# Redesigning a nanobody against GL20777

Our target is GL20777, from the pseudoobscura subgroup: MPCTILLLIQPDERLEKRTYARFQSIDDCVNRVFAIYESLLERKYPEMPVIHYDIAELFDFMDELKDIVCLVQQEGASEYVPRNKQWIKEQIFANMGRTFKKERKSWEEEA

Our starting nanobody, numbered sequentially along the chain: ELQLVESGGGLVQAGGSLTVSCAASGFTFSKYFMGWSRQAPGKERELVAGISGNGSPLYADTVKGRFTISRDNAKNTLYLQMNSLKPEDTAMYYCARPSLPPGSYGRAYYYWGQGTQVTVSG

Co-folded model of the target and the binder:
């Protein structure tokens, strides 16, 4: 179902560092959150081209932000509904469930 | 070597309850997000519940309110308590540890066990 989602992030106590981005789907918003964290990993470890991470590391990163919130406007609605960090974590989990169904890798398979 | 071993599956009547367990070894269990997936006959595997190292749970909508995921980090054991079971919950249940490569955007690789069968008769 189409919607408008505003993702607002304040990385630390400095108000001028707040950022805002607009998306037309929950999945695009979630992908932006993944991209933000993965950019941090690339900056932190520039000489390590393939680093697997655990989803708990992303959730810890989100917890370290001063603020992260979504404002969601459903198609046809006039109001934005605020959604907190826990709701965003739930959307990340749901996104993993949808991706899991579409693409799978198994380390238990033998050559 | 990483191992995940599920147990506790069985036959249960609709409306009943069952708890499945997963014994984990070969990694620092308490540091990792763990999950349960399931696969019904003729269907694709689906993720049903997850839990962070500190015990914060997440659920798929299809099981919210009926299933409870928990972990005992001292025993390296993951649990899924299933209440109000329905015939559509019949599946092989797998313990899972997701791993996210860069650029994956949530397309995780999973370590899986061999599974434990849960059969709900109506």

Every structure and outcome here is a computed prediction, and none comes from an experiment.

## 1. Y110R and Y111V

We begin in the binder's CDR3 loop, where Tyr110 rests against target Phe100 and Tyr111 has no steady partner. The predicted effect is strongly negative. No reliable complex emerges, perhaps because charged arginine suits that hydrophobic ring poorly, though either replacement could be responsible.

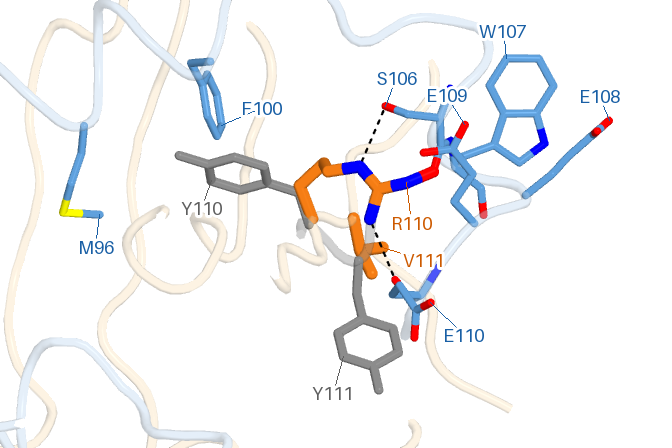
Y110R and Y111V near target Phe100 and Trp107, with old side chains gray, new ones orange and target residues blue. The close-ups each come from a single predicted structure, whose polar contacts are dashed; the text counts only contacts that most of the models share.

## 2. Y105D and Y111S

Binder Tyr105 covers target Phe34 and Ala35, while Tyr111 again offers no stable contact. This pair is expected to hurt. Asp105 only grazes target Asn31, and binder Phe33 loses target Phe59. A short acid probably makes a poor cover for a nonpolar patch.

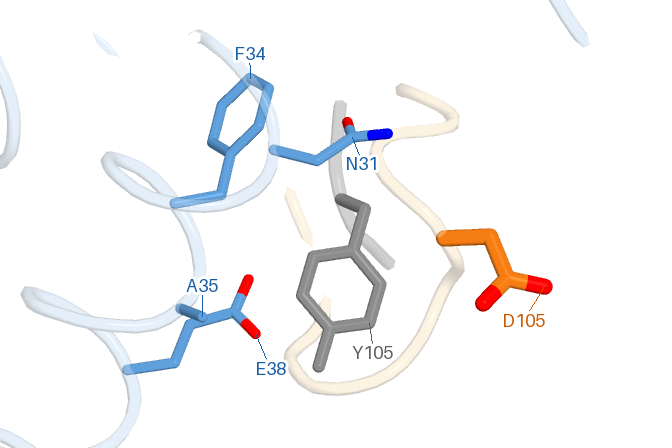
Y105D beside target Asn31, Phe34 and Ala35.

## 3. L100Y and G106S

Binder Leu100 lies against target Tyr53 and Ile55, pairing backbones with Tyr53, while Gly106 skims target Phe34, Asn95, Met96 and Thr99. By the score, this variant is far inferior. It cannot be placed with confidence, which suggests that one or both larger side chains lack room.

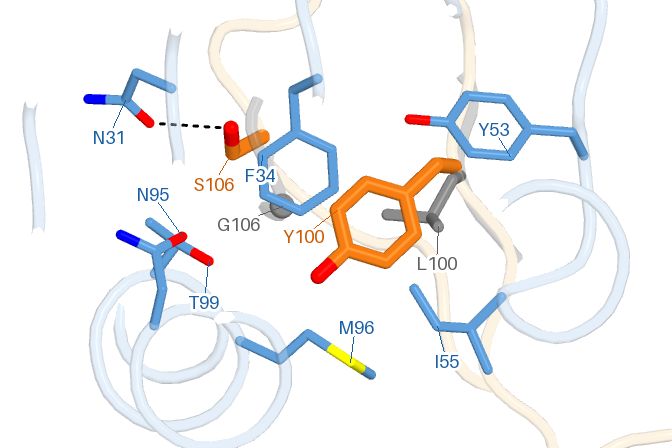
L100Y and G106S among target Phe34, Tyr53, Ile55 and Met96.

## 4. L100P

Now take that leucine alone, with its backbone hydrogen bond to target Tyr53. Proline is expected to hurt. It reaches target Phe34, Tyr53 and Ile55, but the bond disappears and the binder shifts. The likely reason is that proline has no amide hydrogen to donate.

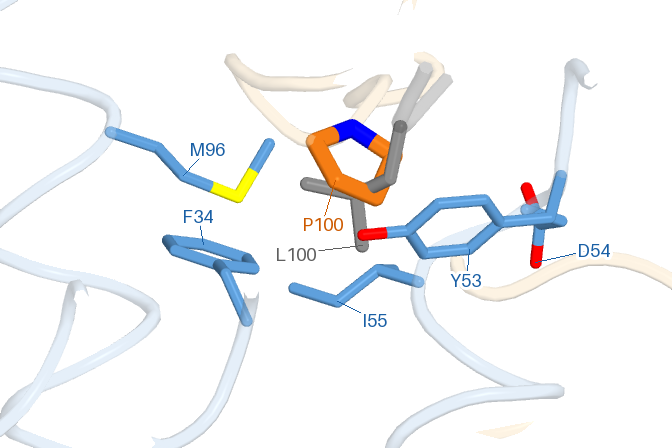
L100P by target Tyr53 and Ile55, with the old binder laid onto the new pose.

## 5. G53S and R107Q

In the binder's CDR2, Gly53 has no steady contact; in CDR3, Arg107 meets target Thr99 and Glu103. The predicted effect is positive, and this becomes our incumbent, the design we build on. Ser53 brushes target Ala56, while Gln107 keeps only Thr99. Serine might steady its loop, but the contacts do not explain the gain.

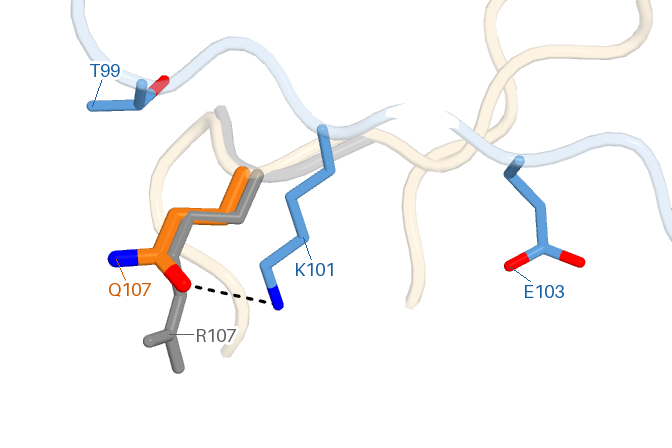
R107Q near target Thr99 and Glu103.

## 6. Y110F

What if binder Tyr110, lying on target Phe100, loses just its hydroxyl? The variant is inferior to the incumbent by the score. Phenylalanine keeps Phe100 and adds target Met96, while binder Ser37 loses Phe100. The hydroxyl seems to supply something that packing does not replace.

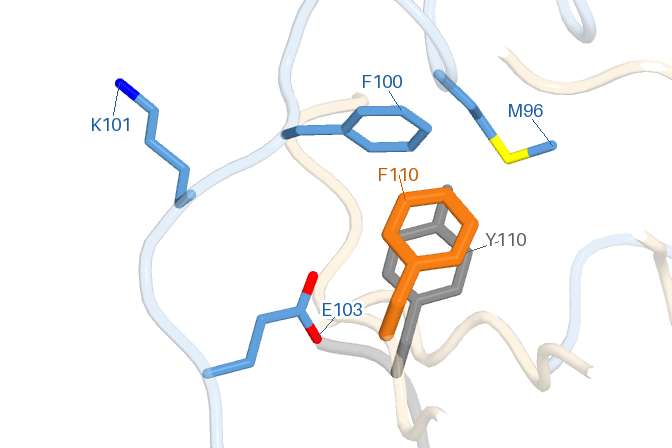
Y110F beside target Met96 and Phe100.

## 7. P101R

Pro101, in the binder's CDR3, sits against target His52. Arginine is expected to help, and we carry it forward. It forms a salt bridge with target Glu103, and binder Tyr110 gains a backbone hydrogen bond with target Lys101, although bonds to target His52 and Thr99 go. Charge pairing and a freer backbone may both contribute.

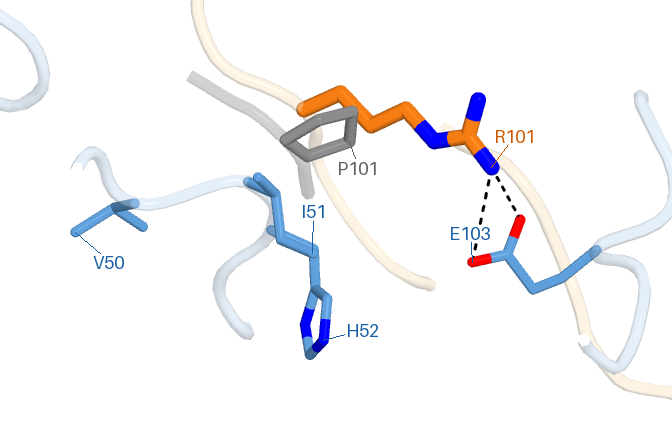
P101R with target His52 and Glu103.

## 8. F33Y and Y109L

Phe33, in CDR1, nestles among target Ile55, Phe59 and Phe93, its backbone bonded to Asp54. Binder Tyr109 touches target Lys101 and Glu103. Together these replacements are expected to hurt badly. The binding arrangement becomes uncertain, plausibly from burying a hydroxyl in a hydrophobic pocket, though Y109L may share the blame.

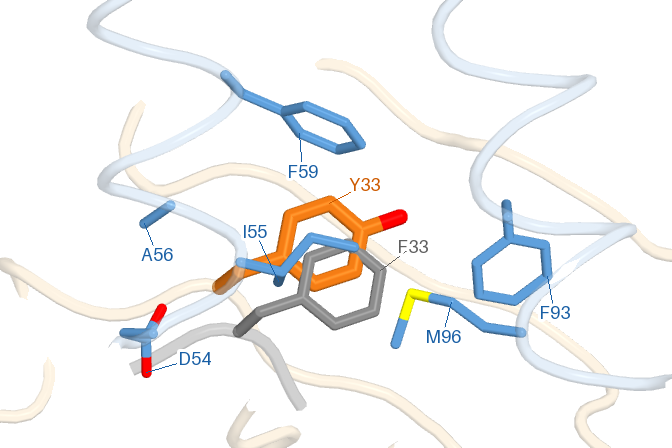
F33Y among target Ile55, Phe59 and Phe93.

## 9. L100F and A108V

In the incumbent, Leu100 contacts target Phe34, Tyr53, Ile55 and Met96, and binder Ala108 also meets Met96. Enlarging both has a strongly negative predicted effect. Each keeps its partners, yet binder Arg101 loses its salt bridge and approaches the similarly charged target Arg104. The extra bulk may distort the loop.

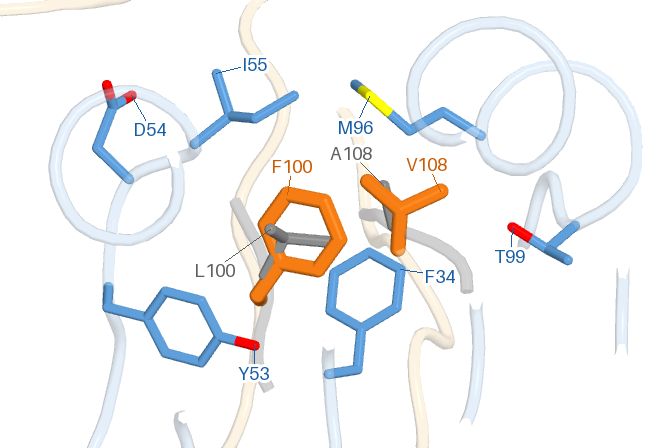
L100F and A108V near target Phe34, Tyr53 and Met96.

## 10. F33M and S53M

We return to binder Phe33, among target Ile55, Phe59 and Phe93, and binder Ser53, just reaching target Ala56. Two methionines give a far inferior variant by the score. With no dependable pose, we can only suspect that the pocket needs a ring or that position 53 lacks space.

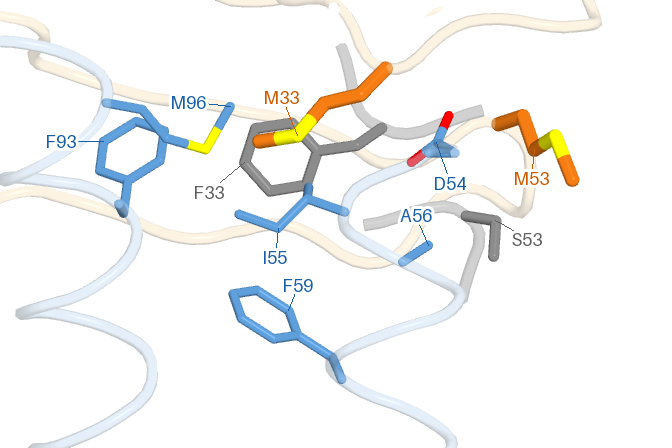
F33M and S53M by target Ile55, Ala56, Phe59 and Phe93.

## 11. P57R and L58Y

In CDR2, Pro57 grazes target Gln86, and binder Leu58 lies across target Phe59, Lys89, Glu90 and Phe93. The predicted effect is roughly neutral, so the incumbent stays. Both new residues keep the same partners, suggesting that this partly polar edge tolerates larger side chains.

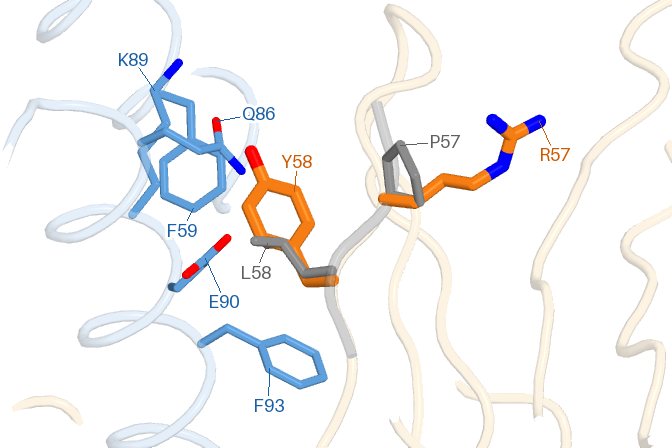
P57R and L58Y near target Gln86, Lys89, Glu90 and Phe93.

## 12. G50K and S53I

Binder Gly50 and Ser53 lightly touch target Phe93 and Ala56, respectively. These replacements are expected to hurt severely. No convincing complex forms. Lysine would plausibly force bulk and charge against a hydrophobic surface, although isoleucine could also crowd its site.

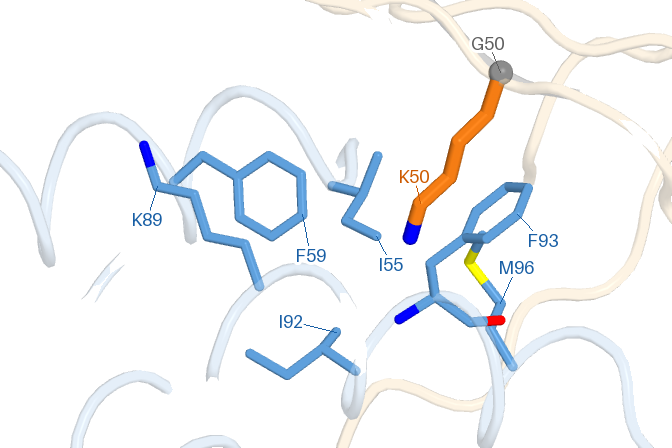
G50K near target Phe59 and Phe93, with the variant laid onto the earlier design's pose.

## 13. Y110H

By now, binder Tyr110 does several jobs: it touches target Phe100, hydrogen-bonds to the backbone of target Met96, and pairs backbones with target Lys101 and Glu103. Histidine is far inferior by the score. Of those contacts only Phe100 survives, and binder Arg101 loses its salt bridge. The shorter side chain probably cannot anchor the loop as tyrosine does.

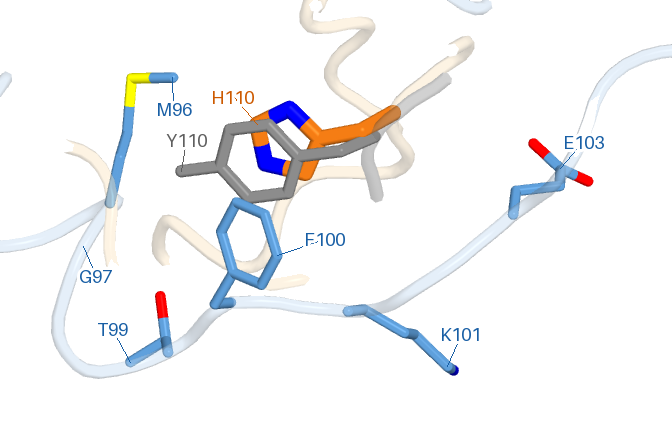
Y110H with target Met96, Phe100, Lys101 and Glu103.

## 14. G106D and Y110W

Here we change the same tyrosine along with binder Gly106, which skims target Asn31, Phe34, Asn95 and Met96. The predicted effect is sharply negative. Asp106 scarcely reaches target Thr99, and Trp110 contacts target Met96 and Phe100 without the hydrogen bonds. Their loss may matter, as may the added acid.

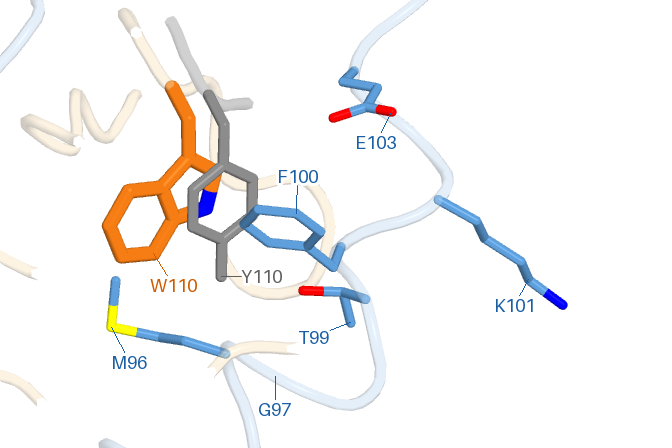
Y110W beside target Met96 and Phe100.

## 15. G103N and Y110L

Binder Gly103 bonds through its backbone to target Glu38, while Tyr110 holds its network around target Phe100. This variant is inferior by the score. Asn103 preserves its bond, and Leu110 retains target Phe100 and a bond to target Glu103. The missing bonds to target Met96 and Lys101 are a likely cost.

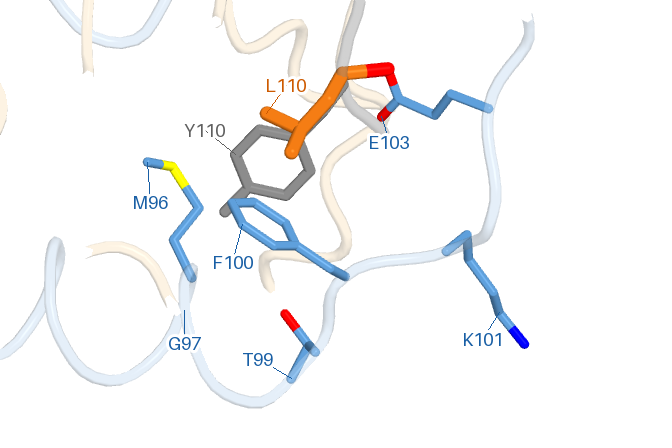
Y110L near target Phe100 and Glu103.

## 16. R101S and P102L

Binder Arg101 pairs with target Glu103, and binder Pro102 contacts target Glu38, Val50 and Tyr53. Replacing both is expected to hurt. Leu102 meets target Glu38, Glu42 and Ile51, even bonding to the Ile51 backbone, but Ser101 makes only glancing contacts. Those gains apparently fail to offset losing the salt bridge or proline's rigidity.

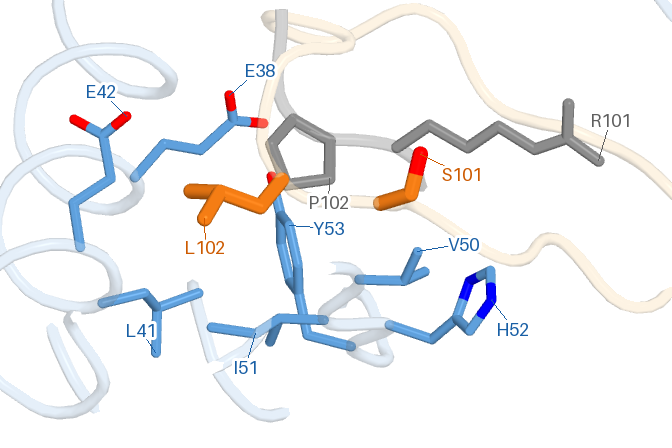
R101S and P102L by target Glu38, Glu42, Ile51 and His52.

## 17. Y32F and G103R

Binder Tyr32 rests on target Asp54, and Gly103 has its backbone bond to target Glu38. The predicted effect is negative. Both contacts persist, but Arg103 finds no salt bridge and binder Arg101 loses its own. Perhaps the loop needs glycine's flexibility, though we cannot separate the replacements.

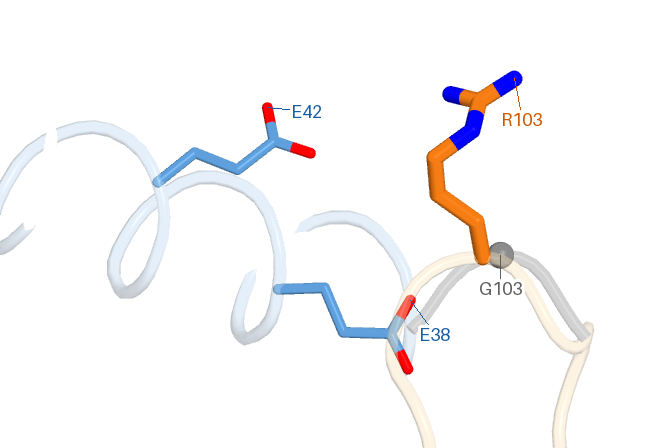
G103R near target Glu38 and Glu42.

## 18. Y32W and Y110W

Next come two binder tyrosines, Tyr32 on target Asp54 and Tyr110 on target Phe100. Tryptophans here are expected to hurt. Trp32 keeps Asp54, while Trp110 touches target Met96 and Phe100 but again lacks the hydrogen bonds. A larger ring seems no substitute for them.

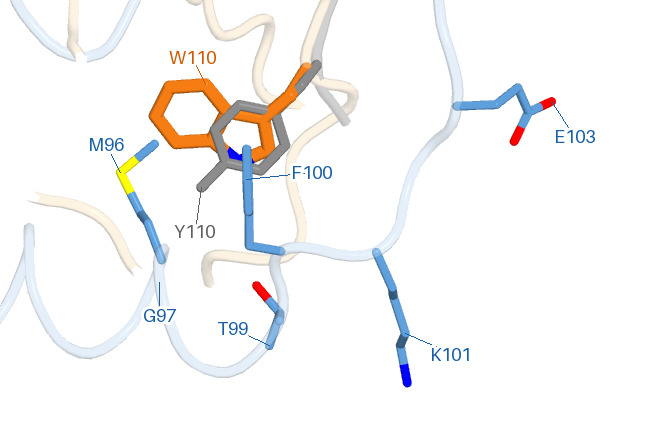
Y110W among target Met96, Phe100 and Lys101.

## 19. S52N and Y109K

Binder Ser52 just reaches target Phe59, and Tyr109 lies against target Lys101 and Glu103. By the score this variant is superior, and it becomes the incumbent. Asn52 settles against target Ala56 and Phe59, while Lys109 only brushes target Glu110. The binder shifts, its Pro102 gaining target Glu42 and its Arg101 giving up the salt bridge. Closer CDR2 packing may explain the gain, but neither replacement is tested alone.

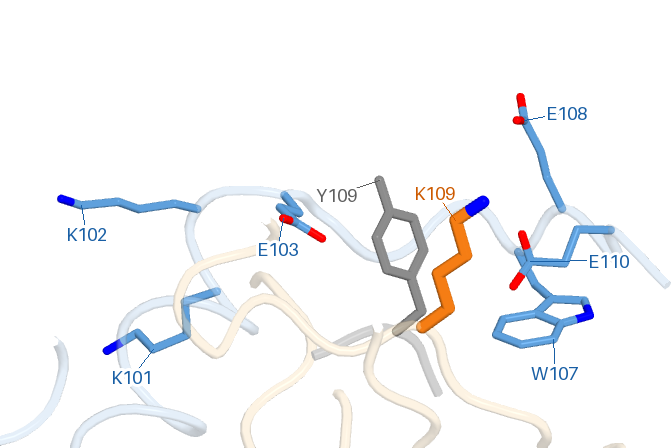
Y109K near target Lys101, Glu103 and Glu110.

## What this target wants

Our best design carries S52N, G53S, P101R, R107Q and Y109K, and is far superior to the start by the score: ELQLVESGGGLVQAGGSLTVSCAASGFTFSKYFMGWSRQAPGKERELVAGINSNGSPLYADTVKGRFTISRDNAKNTLYLQMNSLKPEDTAMYYCARPSLRPGSYGQAKYYWGQGTQVTVSG

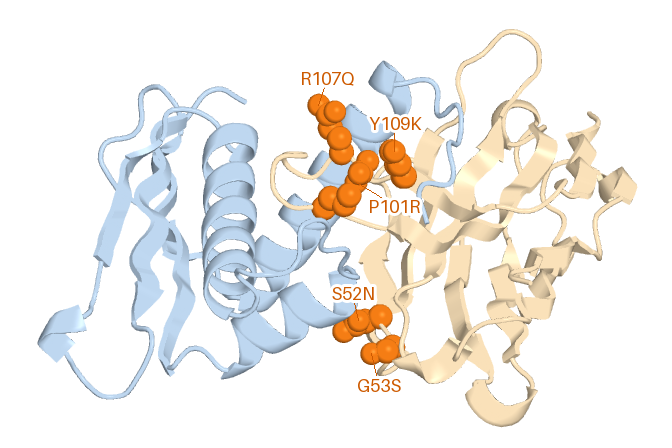
The final complex, with the target pale blue, the binder pale orange and side chains that differ from the start as orange spheres.

So what do we take away? The predictions favor a hydrophobic core, with binder Phe33, Leu47 and Leu58 around target Phe93, Leu100 on target Tyr53 and Ile55, and Tyr110 and Trp112 on target Phe100. Backbone hydrogen bonds tie binder positions 33, 100 and 103 to target Asp54, Tyr53 and Glu38, respectively.

They favor tyrosine at binder position 110 and leucine at 100 over every alternative tried. Arginine is preferred to proline at 101, although its salt bridge is absent from the final model. Polar side chains at 52, 53, 107 and 109 also fare well, on the evidence of paired replacements only.

They argue against removing the backbone donor at binder position 100. More tentatively, since these changes come in pairs, they disfavor replacing Phe33, putting an acid at 105, adding a bulky side chain at 53, or filling in the glycines at 50, 103 and 106.